# Designing a minibinder for a DUF7673 domain-containing protein

The target is a DUF7673 domain-containing protein from Pseudomonadota.

Target sequence: MTSPFVAHRDKVLGHYSTAAWLRRLVLAMWNGNAYPVGLSQLTNLDDSHAKAVLEMLSSYRQNGENDATFMALAEECRARLEEEAAAAQRADEFEAWLRQVRSELRTVGLSRDLADDRYDWFEGKFNAGLTPGDAAREAARANLV

Starting binder: SPRAAIERFGERAARRFPDADEALAFFDYATRPGNTREETVRLIAEELGIPESEARELASEELLDSPEFRARRRAAIKRAFRRREREERRRRR

This is the structural model for those sequences.
Amino acid sequence: MTSPFVAHRDKVLGHYSTAAWLRRLVLAMWNGNAYPVGLSQLTNLDDSHAKAVLEMLSSYRQNGENDATFMALAEECRARLEEEAAAAQRADEFEAWLRQVRSELRTVGLSRDLADDRYDWFEGKFNAGLTPGDAAREAARANLV
Amino acid sequence: SPRAAIERFGERAARRFPDADEALAFFDYATRPGNTREETVRLIAEELGIPESEARELASEELLDSPEFRARRRAAIKRAFRRREREERRRRR
Repeated sequence: MTSPFVAHRDKVLGHYSTAAWLRRLVLAMWNGNAYPVGLSQLTNLDDSHAKAVLEMLSSYRQNGENDATFMALAEECRARLEEEAAAAQRADEFEAWLRQVRSELRTVGLSRDLADDRYDWFEGKFNAGLTPGDAAREAARANLV
Repeated sequence: SPRAAIERFGERAARRFPDADEALAFFDYATRPGNTREETVRLIAEELGIPESEARELASEELLDSPEFRARRRAAIKRAFRRREREERRRRR
């Protein structure tokens, strides 16, 4: 008999909103204090996702963390969630950095619109570790238009 | 490409919504928990007034599942509205 954590893995790791909720559900079973999940979404599940949820809950109730297939899926869910959070944080950090570049561009005689018009150029400088001021000075030296 | 699709989404949003906050709220709604990818595609196609085939490109699995591309889409929307604002101000003067 296939573990529900193997049988429904594709649903849990899928690329859609219900799958994201399933990942939160699995993580809530693994560590509910760290990963709360809202149960109101149960009313939005079609029959196949509802079946997957019930089978996973039943298996977890019986076996807990003594189930290697559960522990493997929970780790995949945790890694995906942490990767998602890190990528969002990096994007927010770049946007904050770019706001500072807009301010610095004025001090070197360039339009702040350049931060938008040459977005990829500035992202390259951010990834290279330049400060906003150094990136603005480099833009001026390059006559970036 | 993923970057091109993100920029195109921003452009479509800037033509459809009154401001970036509304476009961001719509994207959050279209991708809310409980929606399948197909539901997200339909919502995007309907709201932006585009074919489902185009909406599918703008909401590919790679773009929806990637935290990086979700964050980049938010930024692209904001850029598109800043461009629109510049053009609108020029036209009013």

All structures and binding outcomes here are computed predictions, and none has been tested by experiment.

## Helix 6 and the target's H15–S17 stretch

The first variant, D65S+R79V+R82I, is predicted to bind much more weakly than the starting design, our baseline. In that design, the binder's D65 hydrogen-bonds to target H15 and forms a salt bridge with target R80. On binder helix 6, R79 lies against target D116 and Y119, while R82 pairs with D116. The variant cannot be placed reliably, perhaps because valine and isoleucine offer the acidic D116 no countercharge.

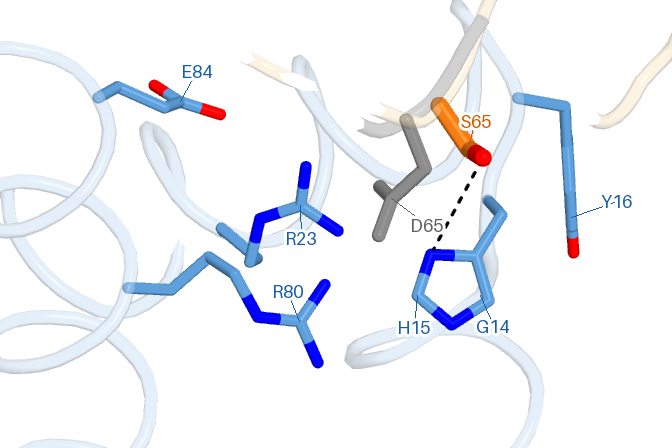
D65S near target H15, Y16 and R80, with the old side chain gray, the new one orange and target residues blue. Each close-up shows one of several predicted models, with close polar atoms joined by dashes; the text goes by what most predictions agree on, which may be fewer bonds.

With P33A+P67S+R79K, predicted binding is again much weaker. The binder's prolines rest against target Q41 and E84, respectively, and R79 hydrogen-bonds to target Y119. No dependable complex emerges. Lysine preserves the charge, so the cost may lie in losing arginine's shape or the prolines' rigidity.

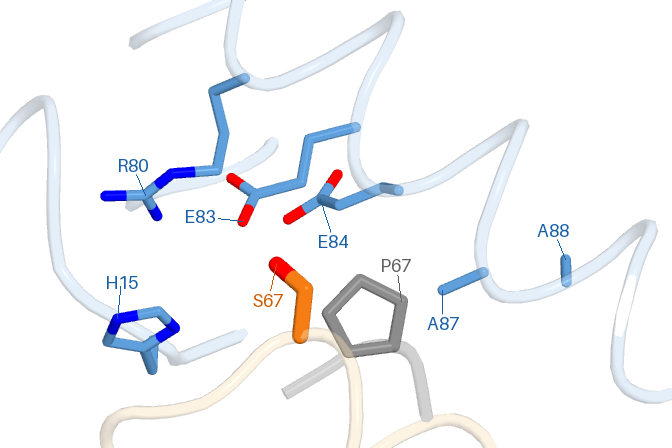
P67S near target R80, E84 and A87.

N35L+D65S+E68L is predicted to bind much more tightly, and becomes the baseline. The binder shifts, giving up backbone hydrogen bonds to target S17 and T18, and its L35 only grazes target Q41. Its S65 trades the H15 and R80 contacts for packing against target Y16 and S17, and its E61 also reaches Y16.

On helix 6, L68 settles against target A87, which glutamate only brushed. A nonpolar side chain plausibly suits alanine's methyl group better, though no edit can be credited alone. Notice that D65S also appeared in the first variant: an edit need not share the fate of its companions.

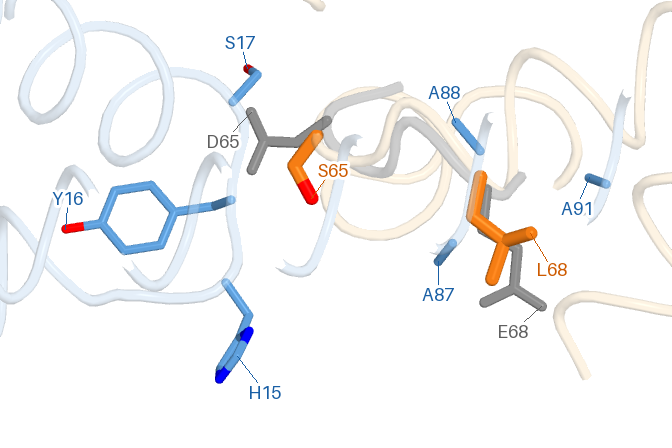
D65S and E68L near target Y16, S17 and A87, with the old binder laid onto the new pose.

G34D+P67N+L68I weakens predicted binding. Binder residue 34 remains at the fringe near target S40, while residues 67 and 68 still meet target E84 and A87. These nearly unchanged contacts do not explain the decline.

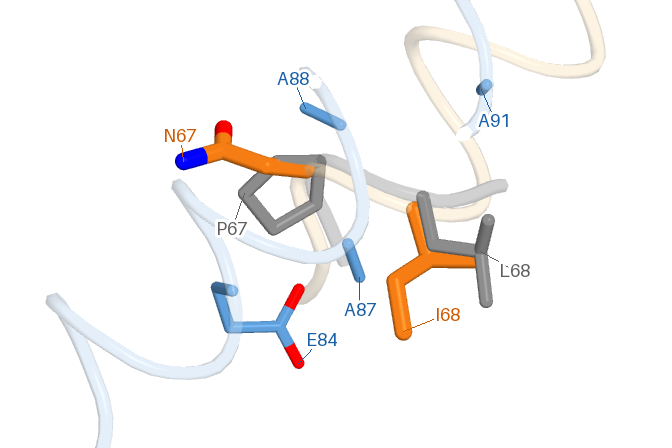
L68I and P67N near target E84, A87 and A91.

## Along the target's acidic surface

For R3K+L68F+R86G, predicted binding is much weaker, with no reliable placement. In the baseline, the binder's R3 on helix 1 forms a salt bridge with target D120, and its R86 on helix 6 bridges to D113 and D117. Glycine removes that charge and tends to destabilize helices, so phenylalanine, replacing the leucine against target A87, need not be responsible.

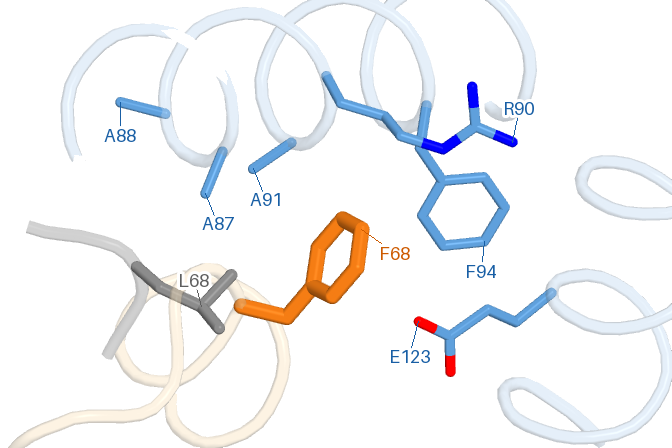
L68F near target A87, A91 and F94.

E62I+R72N is predicted to bind much more weakly. The binder's E62 only skims target H15, and isoleucine keeps no lasting contact. Its R72 pairs with target E123, whereas the short, neutral asparagine merely brushes A91. The binder moves and, despite some new polar contacts, loses its R3 bridge to target D120 and its packing on Y16. The charge at position 72 may help hold the whole arrangement in place.

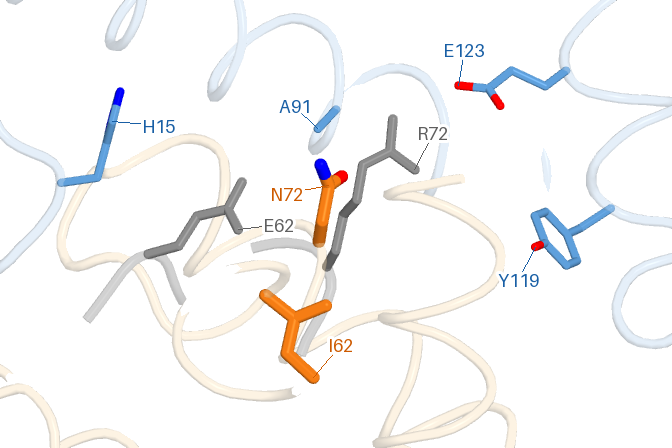
R72N and E62I near target H15, Y119 and E123.

Predicted binding also falls sharply with R3H+A75L+R82E, and the model finds no convincing complex. Histidine is shorter than the binder's R3 and mostly neutral, making it a poor partner for target D120. Leucine adds bulk where binder A75 meets target E95, and glutamate puts a negative charge where binder R82 paired with target D116. Any of these could contribute.

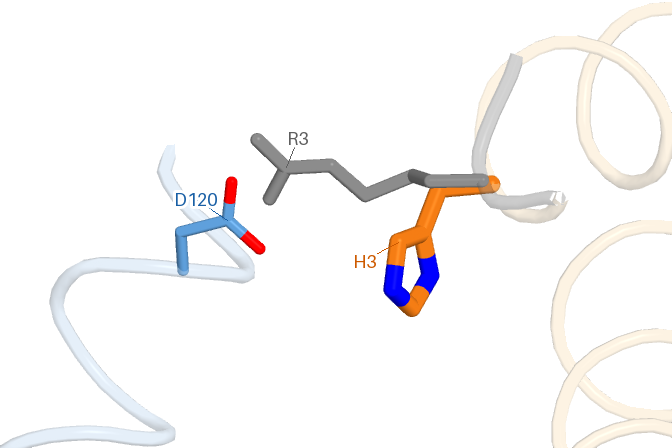
R3H near target D120, with the variant laid onto the earlier design's pose.

R37Y+S66N+R72K gives stronger predicted binding and is carried forward as the baseline. Binder position 37, on helix 3, has no persistent target contact before or after. In the loop preceding helix 6, N66 gains packing against target E84. The binder's K72 stays positive but only grazes target A91 and E123, losing arginine's salt bridge. Meanwhile, binder E62 meets target H15 and binder R79 pairs with target E95, so the benefit may come from small adjustments across the interface.

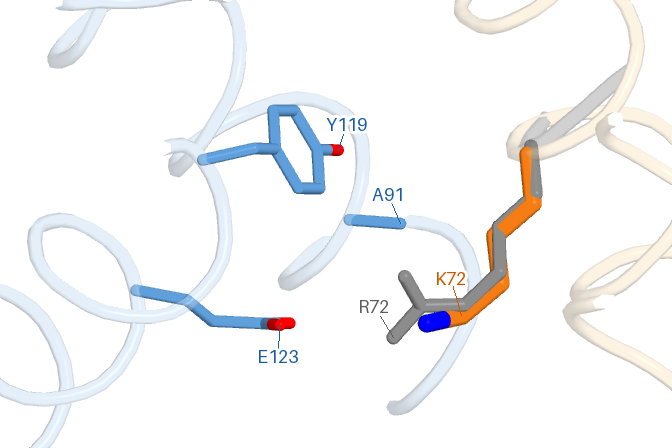
R72K near target A91, Y119 and E123.

S65A+A75L+R79K is predicted to bind much more weakly than this baseline. The binder shifts: residue 65 moves from target Y16 to H15, and residue 75 from E95 to L98 and Y119. Its K79 meets target D117 instead of arginine's partners E95, D116 and Y119. Packing against target Y16 and E84 is lost. Leucine's new contacts look attractive locally, but they may come at the price of displacing the helix.

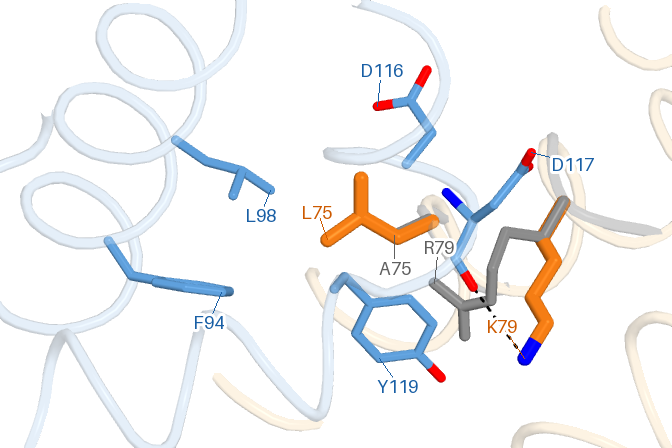
R79K and A75L near target L98, D117 and Y119, with the old binder laid onto the new pose.

With R3K+K72E, predicted binding is much weaker and the binder's position is uncertain. Its K72 only brushes target E123, but a glutamate there would be expected to repel that acid. Lysine may also be an imperfect substitute in the binder's R3 bridge to target D120.

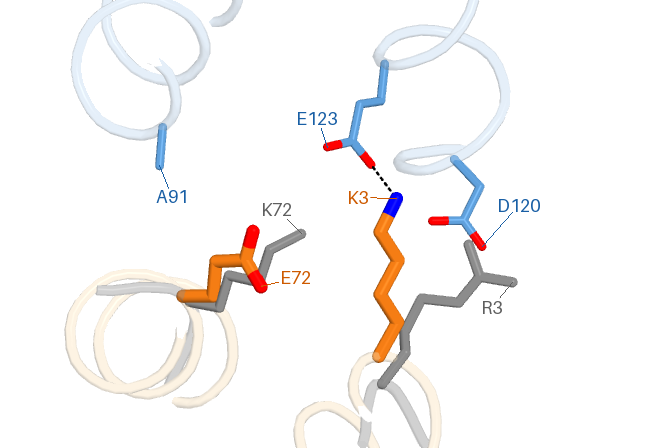
R3K and K72E near target A91, D120 and E123.

R79I+R82G+R86F leads to much weaker predicted binding, without a trustworthy complex. These binder arginines sit on successive turns of helix 6 and form salt bridges with target E95, D116, D113 and D117. None of the replacements can pair with a carboxylate, so the acidic surface probably goes uncompensated.

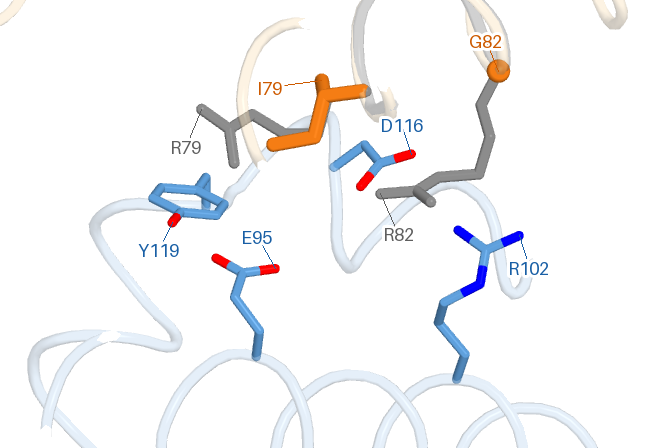
R79I and R82G near target E95, D116 and Y119, with the variant laid onto the earlier design's pose.

R79Q+R82E is likewise predicted to bind much more weakly, and cannot be positioned with confidence. Glutamine can hydrogen-bond, but it lacks the charge that binder R79 offers target E95. Binder R82 lies near the like-charged target R102, so reversing its charge might seem helpful. However, it also pairs with target D116, which glutamate would probably repel.

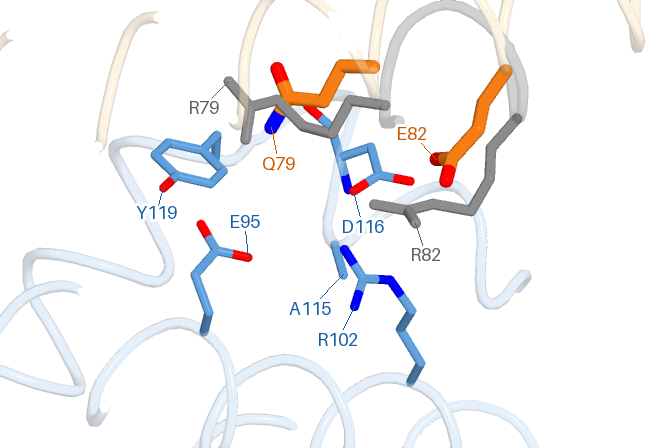
R79Q and R82E near target E95, R102 and D116.

## Helix 5 and the target's Y16 and Y119 patches

For R3N+E61F+R79M, binding is predicted to be much weaker, again with no credible placement. Phenylalanine enlarges the helix 5 residue that rests on target Y16, and asparagine removes the charge facing target D120. Methionine keeps much of binder R79's length but cannot reproduce its salt bridge to target E95 or its hydrogen bond to Y119. Length alone may be insufficient there.

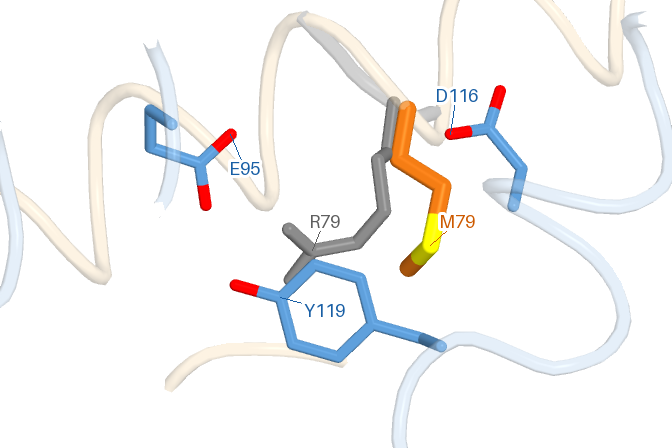
R79M near target E95, D116 and Y119, with the variant laid onto the earlier design's pose.

E61D+L68Y is predicted to bind more tightly and takes over as the baseline. The binder's shorter D61 keeps the packing on target Y16 and adds hydrogen bonds to the side chain and backbone of S17. Its Y68 extends from target A87 to A91, laying a broad ring over small, nonpolar side chains. Binder K72 now hydrogen-bonds to target Y119 and pairs with E123. The binder's N66 contact with target E84 and its R79 bridge to E95 both disappear, suggesting that neither is essential.

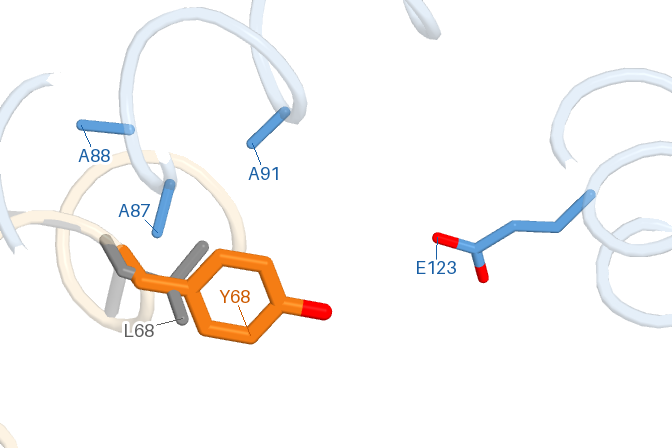
L68Y near target A87, A88 and A91.

D61E+S65G+R89L makes predicted binding much weaker. Restoring glutamate at binder position 61 preserves contact with target Y16 but loses the hydrogen bonds to S17. Glycine at 65 only skims target S17 and A20, whereas serine sat against Y16 and S17. Binder R89 was marginal near target D113, and leucine makes no lasting contact. The looser fit around Y16 and S17 is the likeliest explanation.

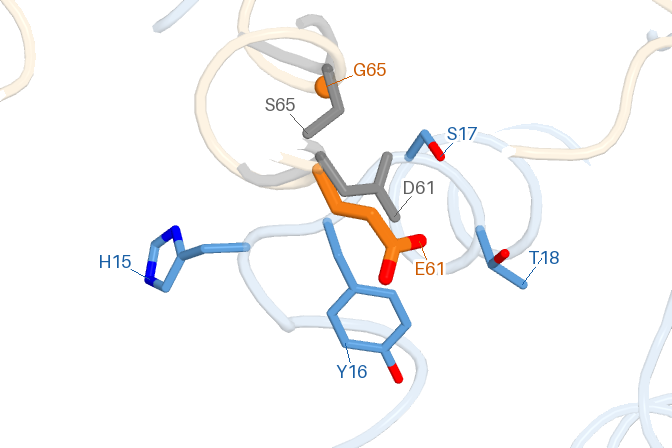
D61E and S65G near target H15, Y16 and S17.

With L35V+K72M, predicted binding is weaker. The binder's L35 only grazes target N44, and valine loses even that. Methionine resembles K72 in length but lacks its charged amine, and the interactions with target Y119 and E123 vanish. Binder R79 regains its bridge to target E95, apparently without making up the difference.

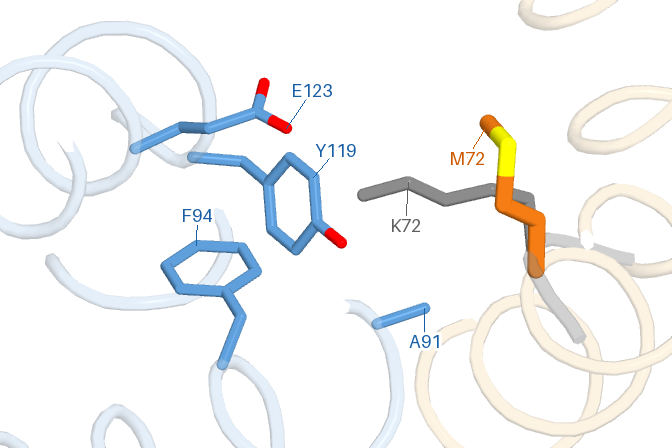
K72M near target A91, Y119 and E123.

## The interface as a whole

The best design carries N35L+R37Y+E61D+D65S+S66N+E68Y+R72K relative to the start. It is predicted to bind much more tightly than the starting binder, and its interface is modelled with confidence.

Final binder: SPRAAIERFGERAARRFPDADEALAFFDYATRPGLTYEETVRLIAEELGIPESEARELASDELLSNPYFRAKRRAAIKRAFRRREREERRRRR

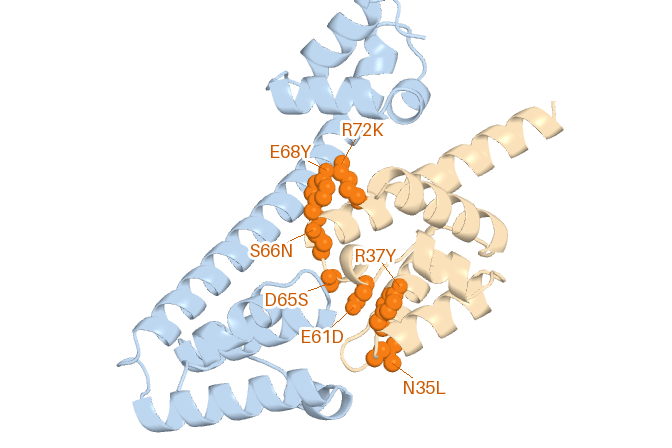
The whole final complex, with the target pale blue, the binder pale orange and side chains that differ from the start as orange spheres.

The predictions favor positive binder side chains along the target's acidic surface: R3 facing D120 and E123, R79 against D116 and Y119, R82 facing D116, and R86 facing D113 and D117. Every variant replacing one of these arginines is predicted to bind much more weakly, though none tests such an edit alone. Binder position 72 also appears to need a positive charge, with lysine reaching target Y119 and E123.

Elsewhere, the predictions favor a close fit: the binder's short, polar D61 and S65 against target Y16 and S17, P67 against E84, Y68 across A87 and A91, and the small A75 against E95. They argue against neutral or acidic replacements for the binder's basic interface residues, lysine in place of its R3 or R79, extra bulk at 75, and trimming away serine's hydroxyl at 65.